Researcher: The target is a bacterial DUF1902 domain-containing protein, possibly just one domain of it: MNEVLFIRAEWDDEANVWVATSDDVPGLATEADSMEELSAKLRIMVPELLDANGYPDGVDVPYELLARKFFVAQRNAA

The starting nanobody is: QVQLQESGGGLVQAGGSLRLSCAASGNILAGSSIGWYRQAPGKEREFVAAITRHGTPNYADSVKGRFTISRDNAKNTVYLQMNSLKPEDTAVYYCASEYLDYWGQGTQVTVSS

A model of the two together, with the target as the first chain:
Amino acid sequence: MNEVLFIRAEWDDEANVWVATSDDVPGLATEADSMEELSAKLRIMVPELLDANGYPDGVDVPYELLARKFFVAQRNAA
Amino acid sequence: QVQLQESGGGLVQAGGSLRLSCAASGNILAGSSIGWYRQAPGKEREFVAAITRHGTPNYADSVKGRFTISRDNAKNTVYLQMNSLKPEDTAVYYCASEYLDYWGQGTQVTVSS
């Protein structure tokens, strides 16, 4: 069992939101307009999801939020 | 007031299909994601599938390729299409709000061989 749970956040260009999912936190599927909002949501959601999946009470569980967003630098033909 | 109500459960033979519905009444759920969970007698509750407001799904490995989650925001309803059902899928299925602060009453799904 990993000591650290990994949560992936990916930017959705069509919906303009960050989408968070995780292979380590079953049931995690949420979105937010900003990473600050997403982080605040995860602080509430991760403990609740672990409880809902029968994770043992009374154990602090560290998790890491890894975010990815692709950009394209536009270069003028000068 | 938000209430969640599951429907569509029942008895089905292995290999069959069922579609569960989770209808929300009252105010729209804050967080916008809805999830399905199931619990069989003597087992821990486990995640099945969830879908974000914009339709991004997430599935438990045990149901990938067999179950499909979808939502109809106009009807404030989330669906779980369950195909290729196995006896191991037998459980009470619950839908839950994003923060897990609202749960439905559960609908029984029984898969016989």
């Amino acid at each position: 069992m990993n000591e650290v749970l990994f949560i992936r956040a990916e930017w959705d260009d069509e919906a303009n939101v960050w989408v968070a999912t995780s292979d380590d936190v079953p049931g995690l599927a949420t979105e937010a307009d900003s990473m600050e909002e997403l982080s605040a949501k995860l602080r509430i959601m991760v403990p609740e999801l672990l409880d809902a999946n029968g994770y043992p009470d009374g154990v602090d569980v560290p998790y890491e939020l890894l975010a990815r967003k692709f950009f394209v630098a536009q270069r003028n033909a000068a | 007031q938000v209430q969640l109500q599951e429907s569509g459960g029942g008895l089905v033979q292995a290999g069959g299909s069922l579609r569960l519905s989770c209808a929300a009444s009252g105010n729209i759920l804050a967080g916008s994601s809805i999830g399905w969970y199931r619990q069989a007698p003597g087992k821990e509750r486990e995640f099945v599938a969830a879908i974000t407001r914009h339709g991004t799904p997430n599935y438990a490995d045990s149901v990938k390729g067999r179950f499909t989650i979808s939502r109809d925001n106009a009807k404030n309803t989330v669906y779980l299409q369950m195909n290729s059902l196995k006896p191991e899928d037998t459980a009470v299925y619950y839908c839950a709000s994003e923060y897990l602060d609202y749960w439905g009453q559960g609908t029984q799904v029984t898969v016989s061989s």

Where do they meet?

Modeller: With each chain numbered sequentially, the binder's CDR2 and CDR1 Ser33 lie along the target's Leu28 to Glu31, mostly a strand. Framework Phe47 rests on target Pro26 and Gly27, and CDR3 meets a target helix bearing Lys41, Ile44, Met45, Glu48 and Leu49. Every structure and outcome here is computed, and none is measured.

Researcher: Is T52S/E98L/Y99E predicted to weaken binding?

Modeller: Yes, greatly, and no reliable pose emerges. In the start, our reference, binder Thr52 lies against target Ala29 to Glu31. Binder Glu98 hydrogen-bonds to target Thr30 and forms a salt bridge with Lys41, while binder Tyr99 covers target Ile44 and Met45. Leucine cannot make those polar bonds, and glutamate may suit that greasy patch poorly, but the changes can't be separated.

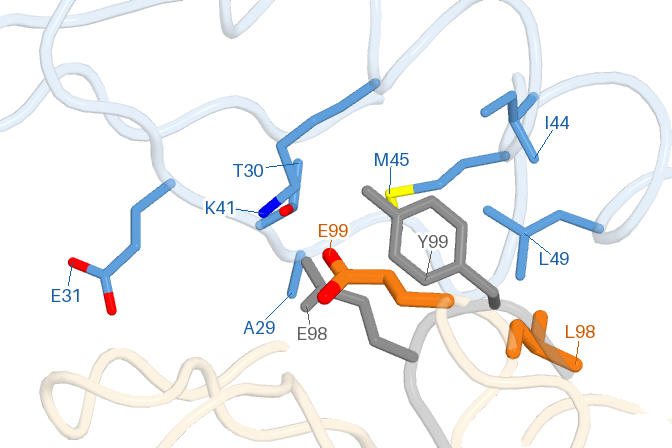
Y99E and E98L on the reference pose near target Lys41, Ile44 and Met45, with old side chains gray, new ones orange and target residues blue. Throughout, dashed lines are the polar contacts of just the one model drawn; the discussion ignores those that don't recur across predictions.

Researcher: Any predicted binding benefit from E98M/Y99E/L100I?

Modeller: None. It's a large liability, again without a dependable pose. Methionine has no charge to offer target Lys41, and isoleucine reshapes the side chain that lay on target Glu48 and Leu49. Y99E recurs too, so the cause stays open.

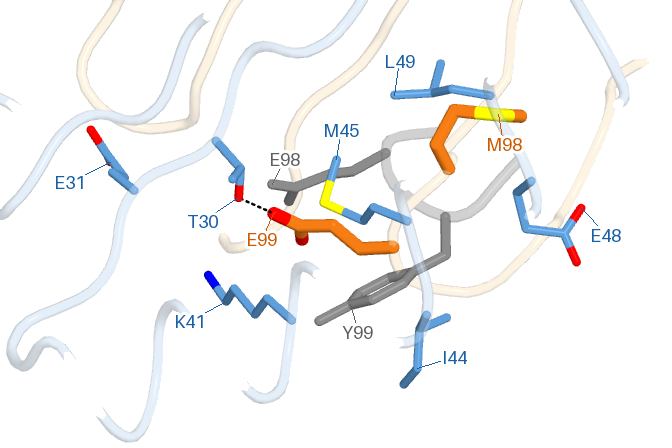
Y99E and E98M near target Lys41, Ile44 and Met45.

Researcher: How does A50T/R53N/Y99H stack up against the reference?

Modeller: Ahead on predicted binding, so it becomes the reference. In CDR2, Thr50 fills out against target Gly27 and Ala29, which alanine only grazed, while position 53 still just brushes target Glu31. Binder His99 keeps target Met45, leaves Ile44 and hydrogen-bonds to Glu48, which binder Leu100 stops touching. Closer packing and the new bond may both help.

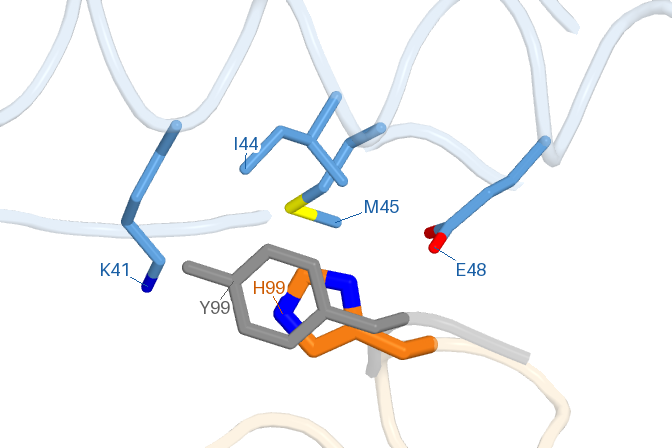
Y99H near target Ile44, Met45 and Glu48.

Researcher: Good or bad for binding: T56A/E98S/L100Y?

Modeller: Very bad in the prediction, with no trustworthy pose. Alanine trims the binder threonine resting on target Val19, serine cannot form the salt bridge to target Lys41, and tyrosine adds bulk by target Leu49. Any could contribute.

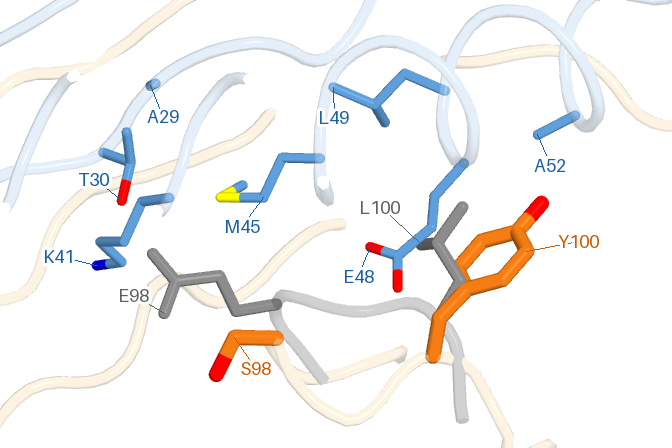
L100Y and E98S on the reference pose near target Lys41, Glu48 and Leu49.

Researcher: Does N58T/H99N/L100R weaken modelled binding?

Modeller: Yes, it does. Binder Asn58 hydrogen-bonded to the backbone of target Ser22 and Leu28; threonine leans on Thr21 instead. Binder Asn99 loses histidine's packing and bond, hardly reaching target Glu48. Binder Arg100 keeps target Leu49 and bonds to the Glu48 backbone, apparently too little compensation.

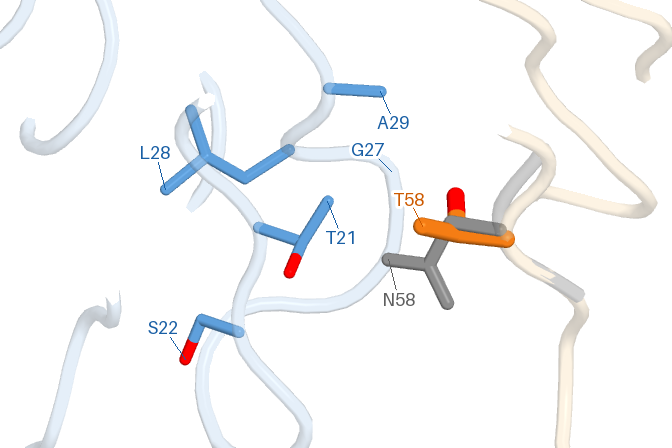
N58T near target Thr21, Ser22 and Leu28.

Researcher: Any binding benefit from P57T/N58V?

Modeller: Yes, a predicted benefit, and both changes carry forward. Binder Val58 trades asparagine's backbone bonds for packing on target Thr21 and Ala29, a plausible home for a small nonpolar group. Binder Thr50 switches from packing on target Gly27 to bonding with its backbone. CDR2 position 57 makes no lasting contact either way, though replacing proline might relax the backbone, so valine can't take sole credit.

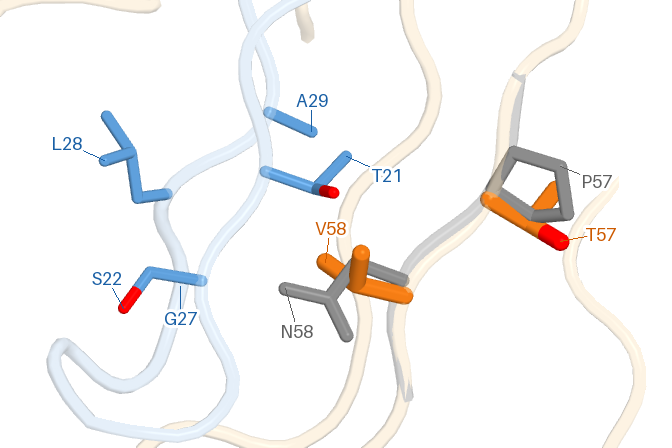
N58V and P57T near target Thr21, Leu28 and Ala29.

Researcher: How does S33G compare with the reference?

Modeller: Behind it on predicted binding. Binder Ser33 hydrogen-bonds to the backbone of target Ala29, whereas glycine holds no steady contact. Binder Thr50 also loses its bond to target Gly27, suggesting that the serine's hydroxyl helps position its neighbours.

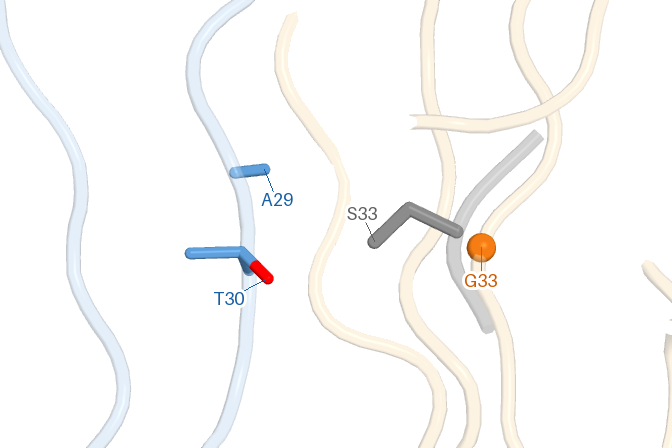
S33G near target Ala29 and Thr30.

Researcher: Good or bad for binding: I28T?

Modeller: Good, as predicted, and it joins the reference. Neither residue at this CDR1 position touches the target consistently, so contacts don't explain the gain.

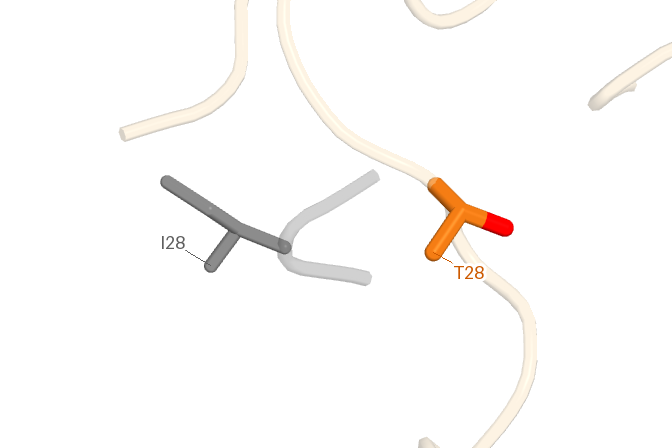
I28T, with the old binder laid onto the new pose and no target residue close enough to draw.

Researcher: Is V58H expected to weaken binding?

Modeller: Yes. Histidine restores the backbone bonds to target Ser22 and Leu28 and lies against Pro26 and Gly27, but gives up valine's packing on Thr21 and Ala29. A compact nonpolar fit seems worth more here than those hydrogen bonds.

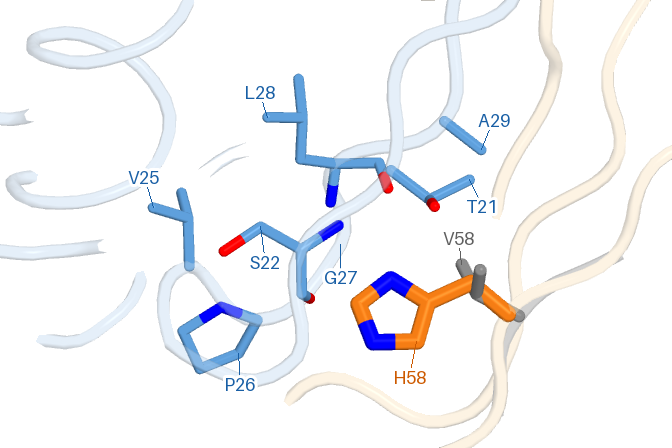
V58H near target Thr21, Ser22, Leu28 and Ala29.

Researcher: Any predicted benefit from S33Y/T50Y?

Modeller: None. It's a severe liability, and the pose becomes uncertain. Binder Ser33 and Thr50 bond to the target backbone at Ala29 and Gly27 respectively. Tyrosine also has a hydroxyl, but at the end of a large ring that probably cannot fit so close to the backbone.

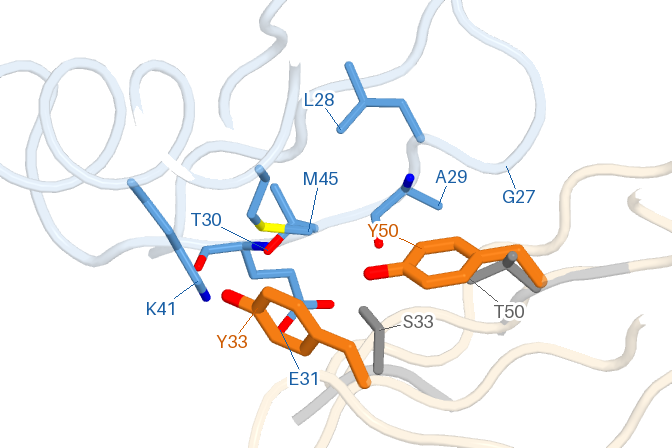
T50Y and S33Y on the reference pose near target Gly27, Leu28 and Ala29.

Researcher: How does T50Q/N53Y/H54V stack up?

Modeller: Far behind the reference on modelled binding. Binder Gln50 keeps target Ala29 but loses the Gly27 bond, and Tyr53, like asparagine, only skims target Glu31. In CDR2, Val54 retains packing on target Ala15 and Glu31 and the backbone bond to Glu31, but lacks histidine's side-chain bond. The lost polar contacts may matter, as may binder Leu100 leaving target Leu49.

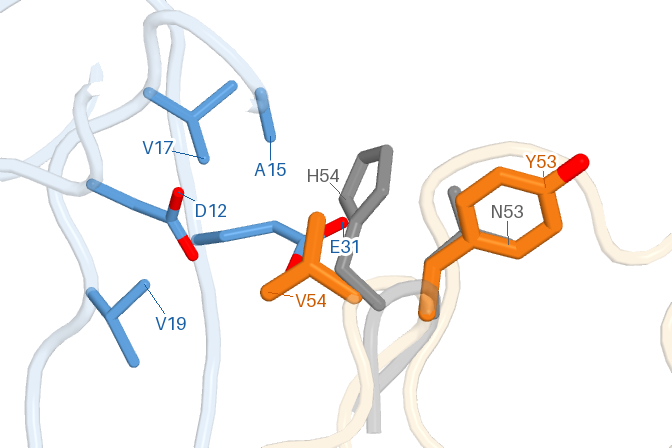
H54V and N53Y near target Ala15, Val17 and Glu31.

Researcher: Good or bad for binding: L100Y alone?

Modeller: Very bad, by the prediction. Tyrosine touches target Glu48 as well as Leu49, but binder Glu98 and His99 both come off target Met45, and His99 loses its Glu48 bond. The ring appears to gain its own contact by displacing the rest of CDR3.

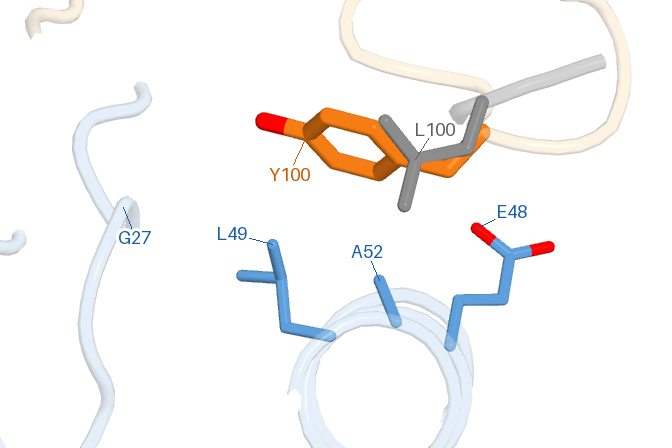
L100Y near target Glu48, Leu49 and Ala52.

Researcher: Does T52W/E98Y weaken predicted binding?

Modeller: Yes, sharply, leaving no credible pose. In the reference, binder Thr52 fits against the target strand and hydrogen-bonds to Glu31. Tryptophan may crowd that spot, while tyrosine removes the charge that paired with target Lys41.

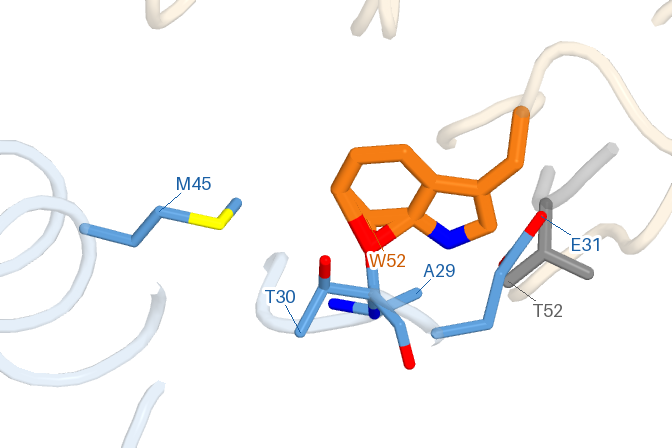
T52W near target Ala29, Thr30 and Glu31.

Researcher: Any binding benefit from T52S/N53S?

Modeller: None; a large loss is predicted. Binder Ser52 keeps target Ala29 and the Glu31 bond, but no longer packs against Thr30 or Glu31. Binder Ser53 gains bonds to target Glu31, while binder His54 loses its backbone bond there. Threonine's methyl may help seat the loop, although the change at 53 could also unsettle it.

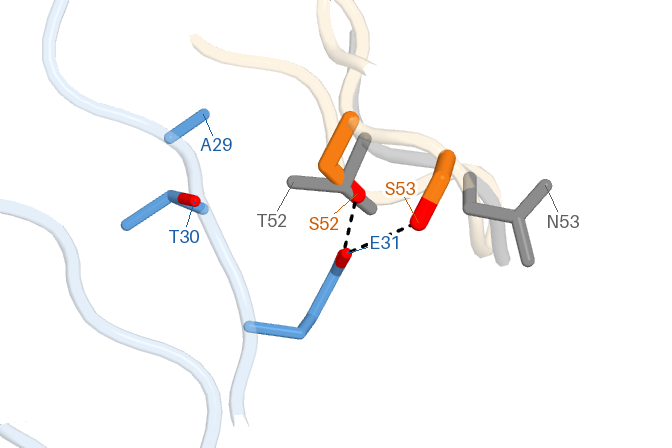
T52S and N53S near target Ala29, Thr30 and Glu31.

Researcher: How does H99L fare against the reference?

Modeller: Behind it in predicted binding. Leucine covers target Ile44 and Met45, as tyrosine did, but abandons Glu48. New contacts from binder Phe47 to target Asn53 and binder Trp103 to target Ala52 don't make up for it. Histidine's advantage probably lies in packing and hydrogen bonding at once.

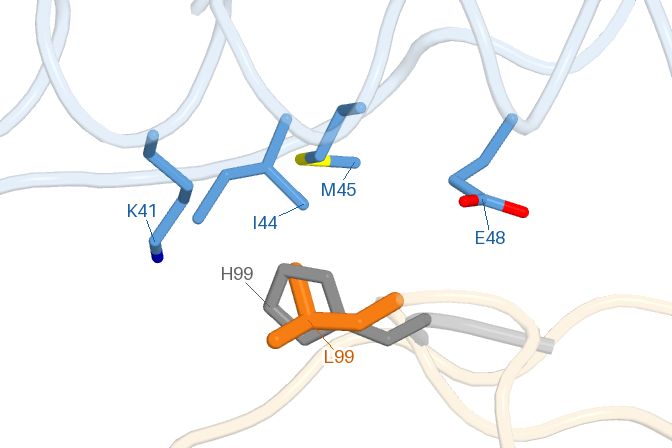
H99L near target Ile44, Met45 and Glu48.

Researcher: Good or bad for binding: T52K/N53Y?

Modeller: Predicted to be very bad, with no settled pose. Lysine might seem a partner for target Glu31, but it is long for the space binder Thr52 fills against the strand. The tyrosine replacing binder Asn53, which scarcely met the target, could also contribute.

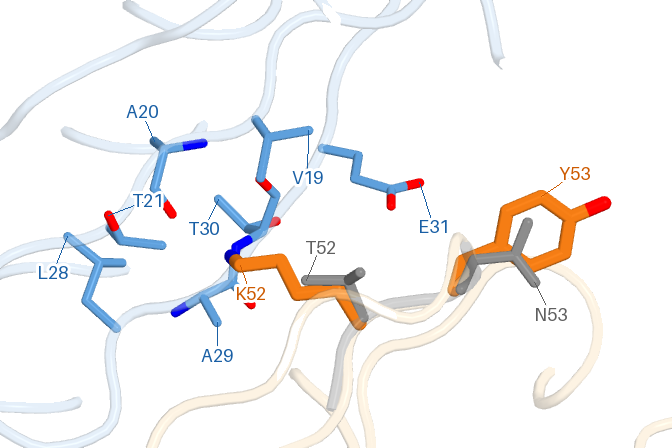
T52K and N53Y on the reference pose near target Ala29, Thr30 and Glu31.

Researcher: Which design comes out best?

Modeller: The one carrying I28T/A50T/R53N/P57T/N58V/Y99H, with a confidently modelled interface and far better predicted binding than the start: QVQLQESGGGLVQAGGSLRLSCAASGNTLAGSSIGWYRQAPGKEREFVATITNHGTTVYADSVKGRFTISRDNAKNTVYLQMNSLKPEDTAVYYCASEHLDYWGQGTQVTVSS

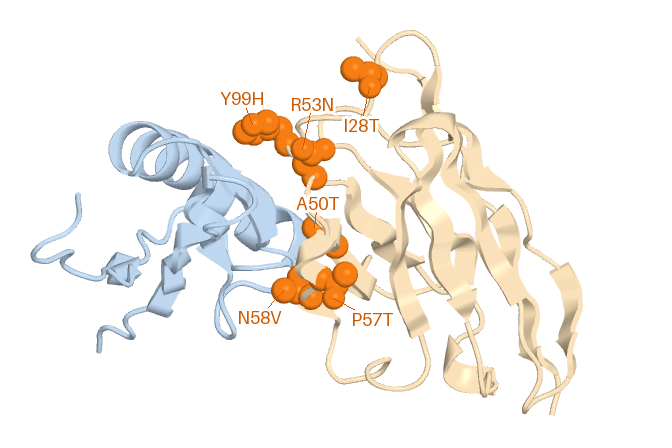
The final complex, with the target pale blue, the binder pale orange and side chains that differ from the start as orange spheres.

Researcher: So what does this target want from a binder?

Modeller: Along the target's Gly27 to Glu31, the predictions favor small hydroxyl-bearing side chains: binder Ser33, Thr50 and Thr52, with His54 also bonding to Glu31. Beside them, compact nonpolar Val58 suits target Thr21 and Ala29, while binder Thr56 and Phe47 keep their packing. Away from the contacts, binder Thr28 is favored for reasons unclear.

At the target helix, they favor binder Glu98 opposite Lys41, His99 spanning Met45 and Glu48, and Leu100 on Leu49. Every variant replacing Glu98 fares far worse, though none changes it alone. The predictions argue against tyrosine at binder position 100, glycine at 33, leucine at 99 and histidine at 58. Less conclusively, they also argue against bulky side chains at 33, 50 and 52, or trimming Thr52 to serine.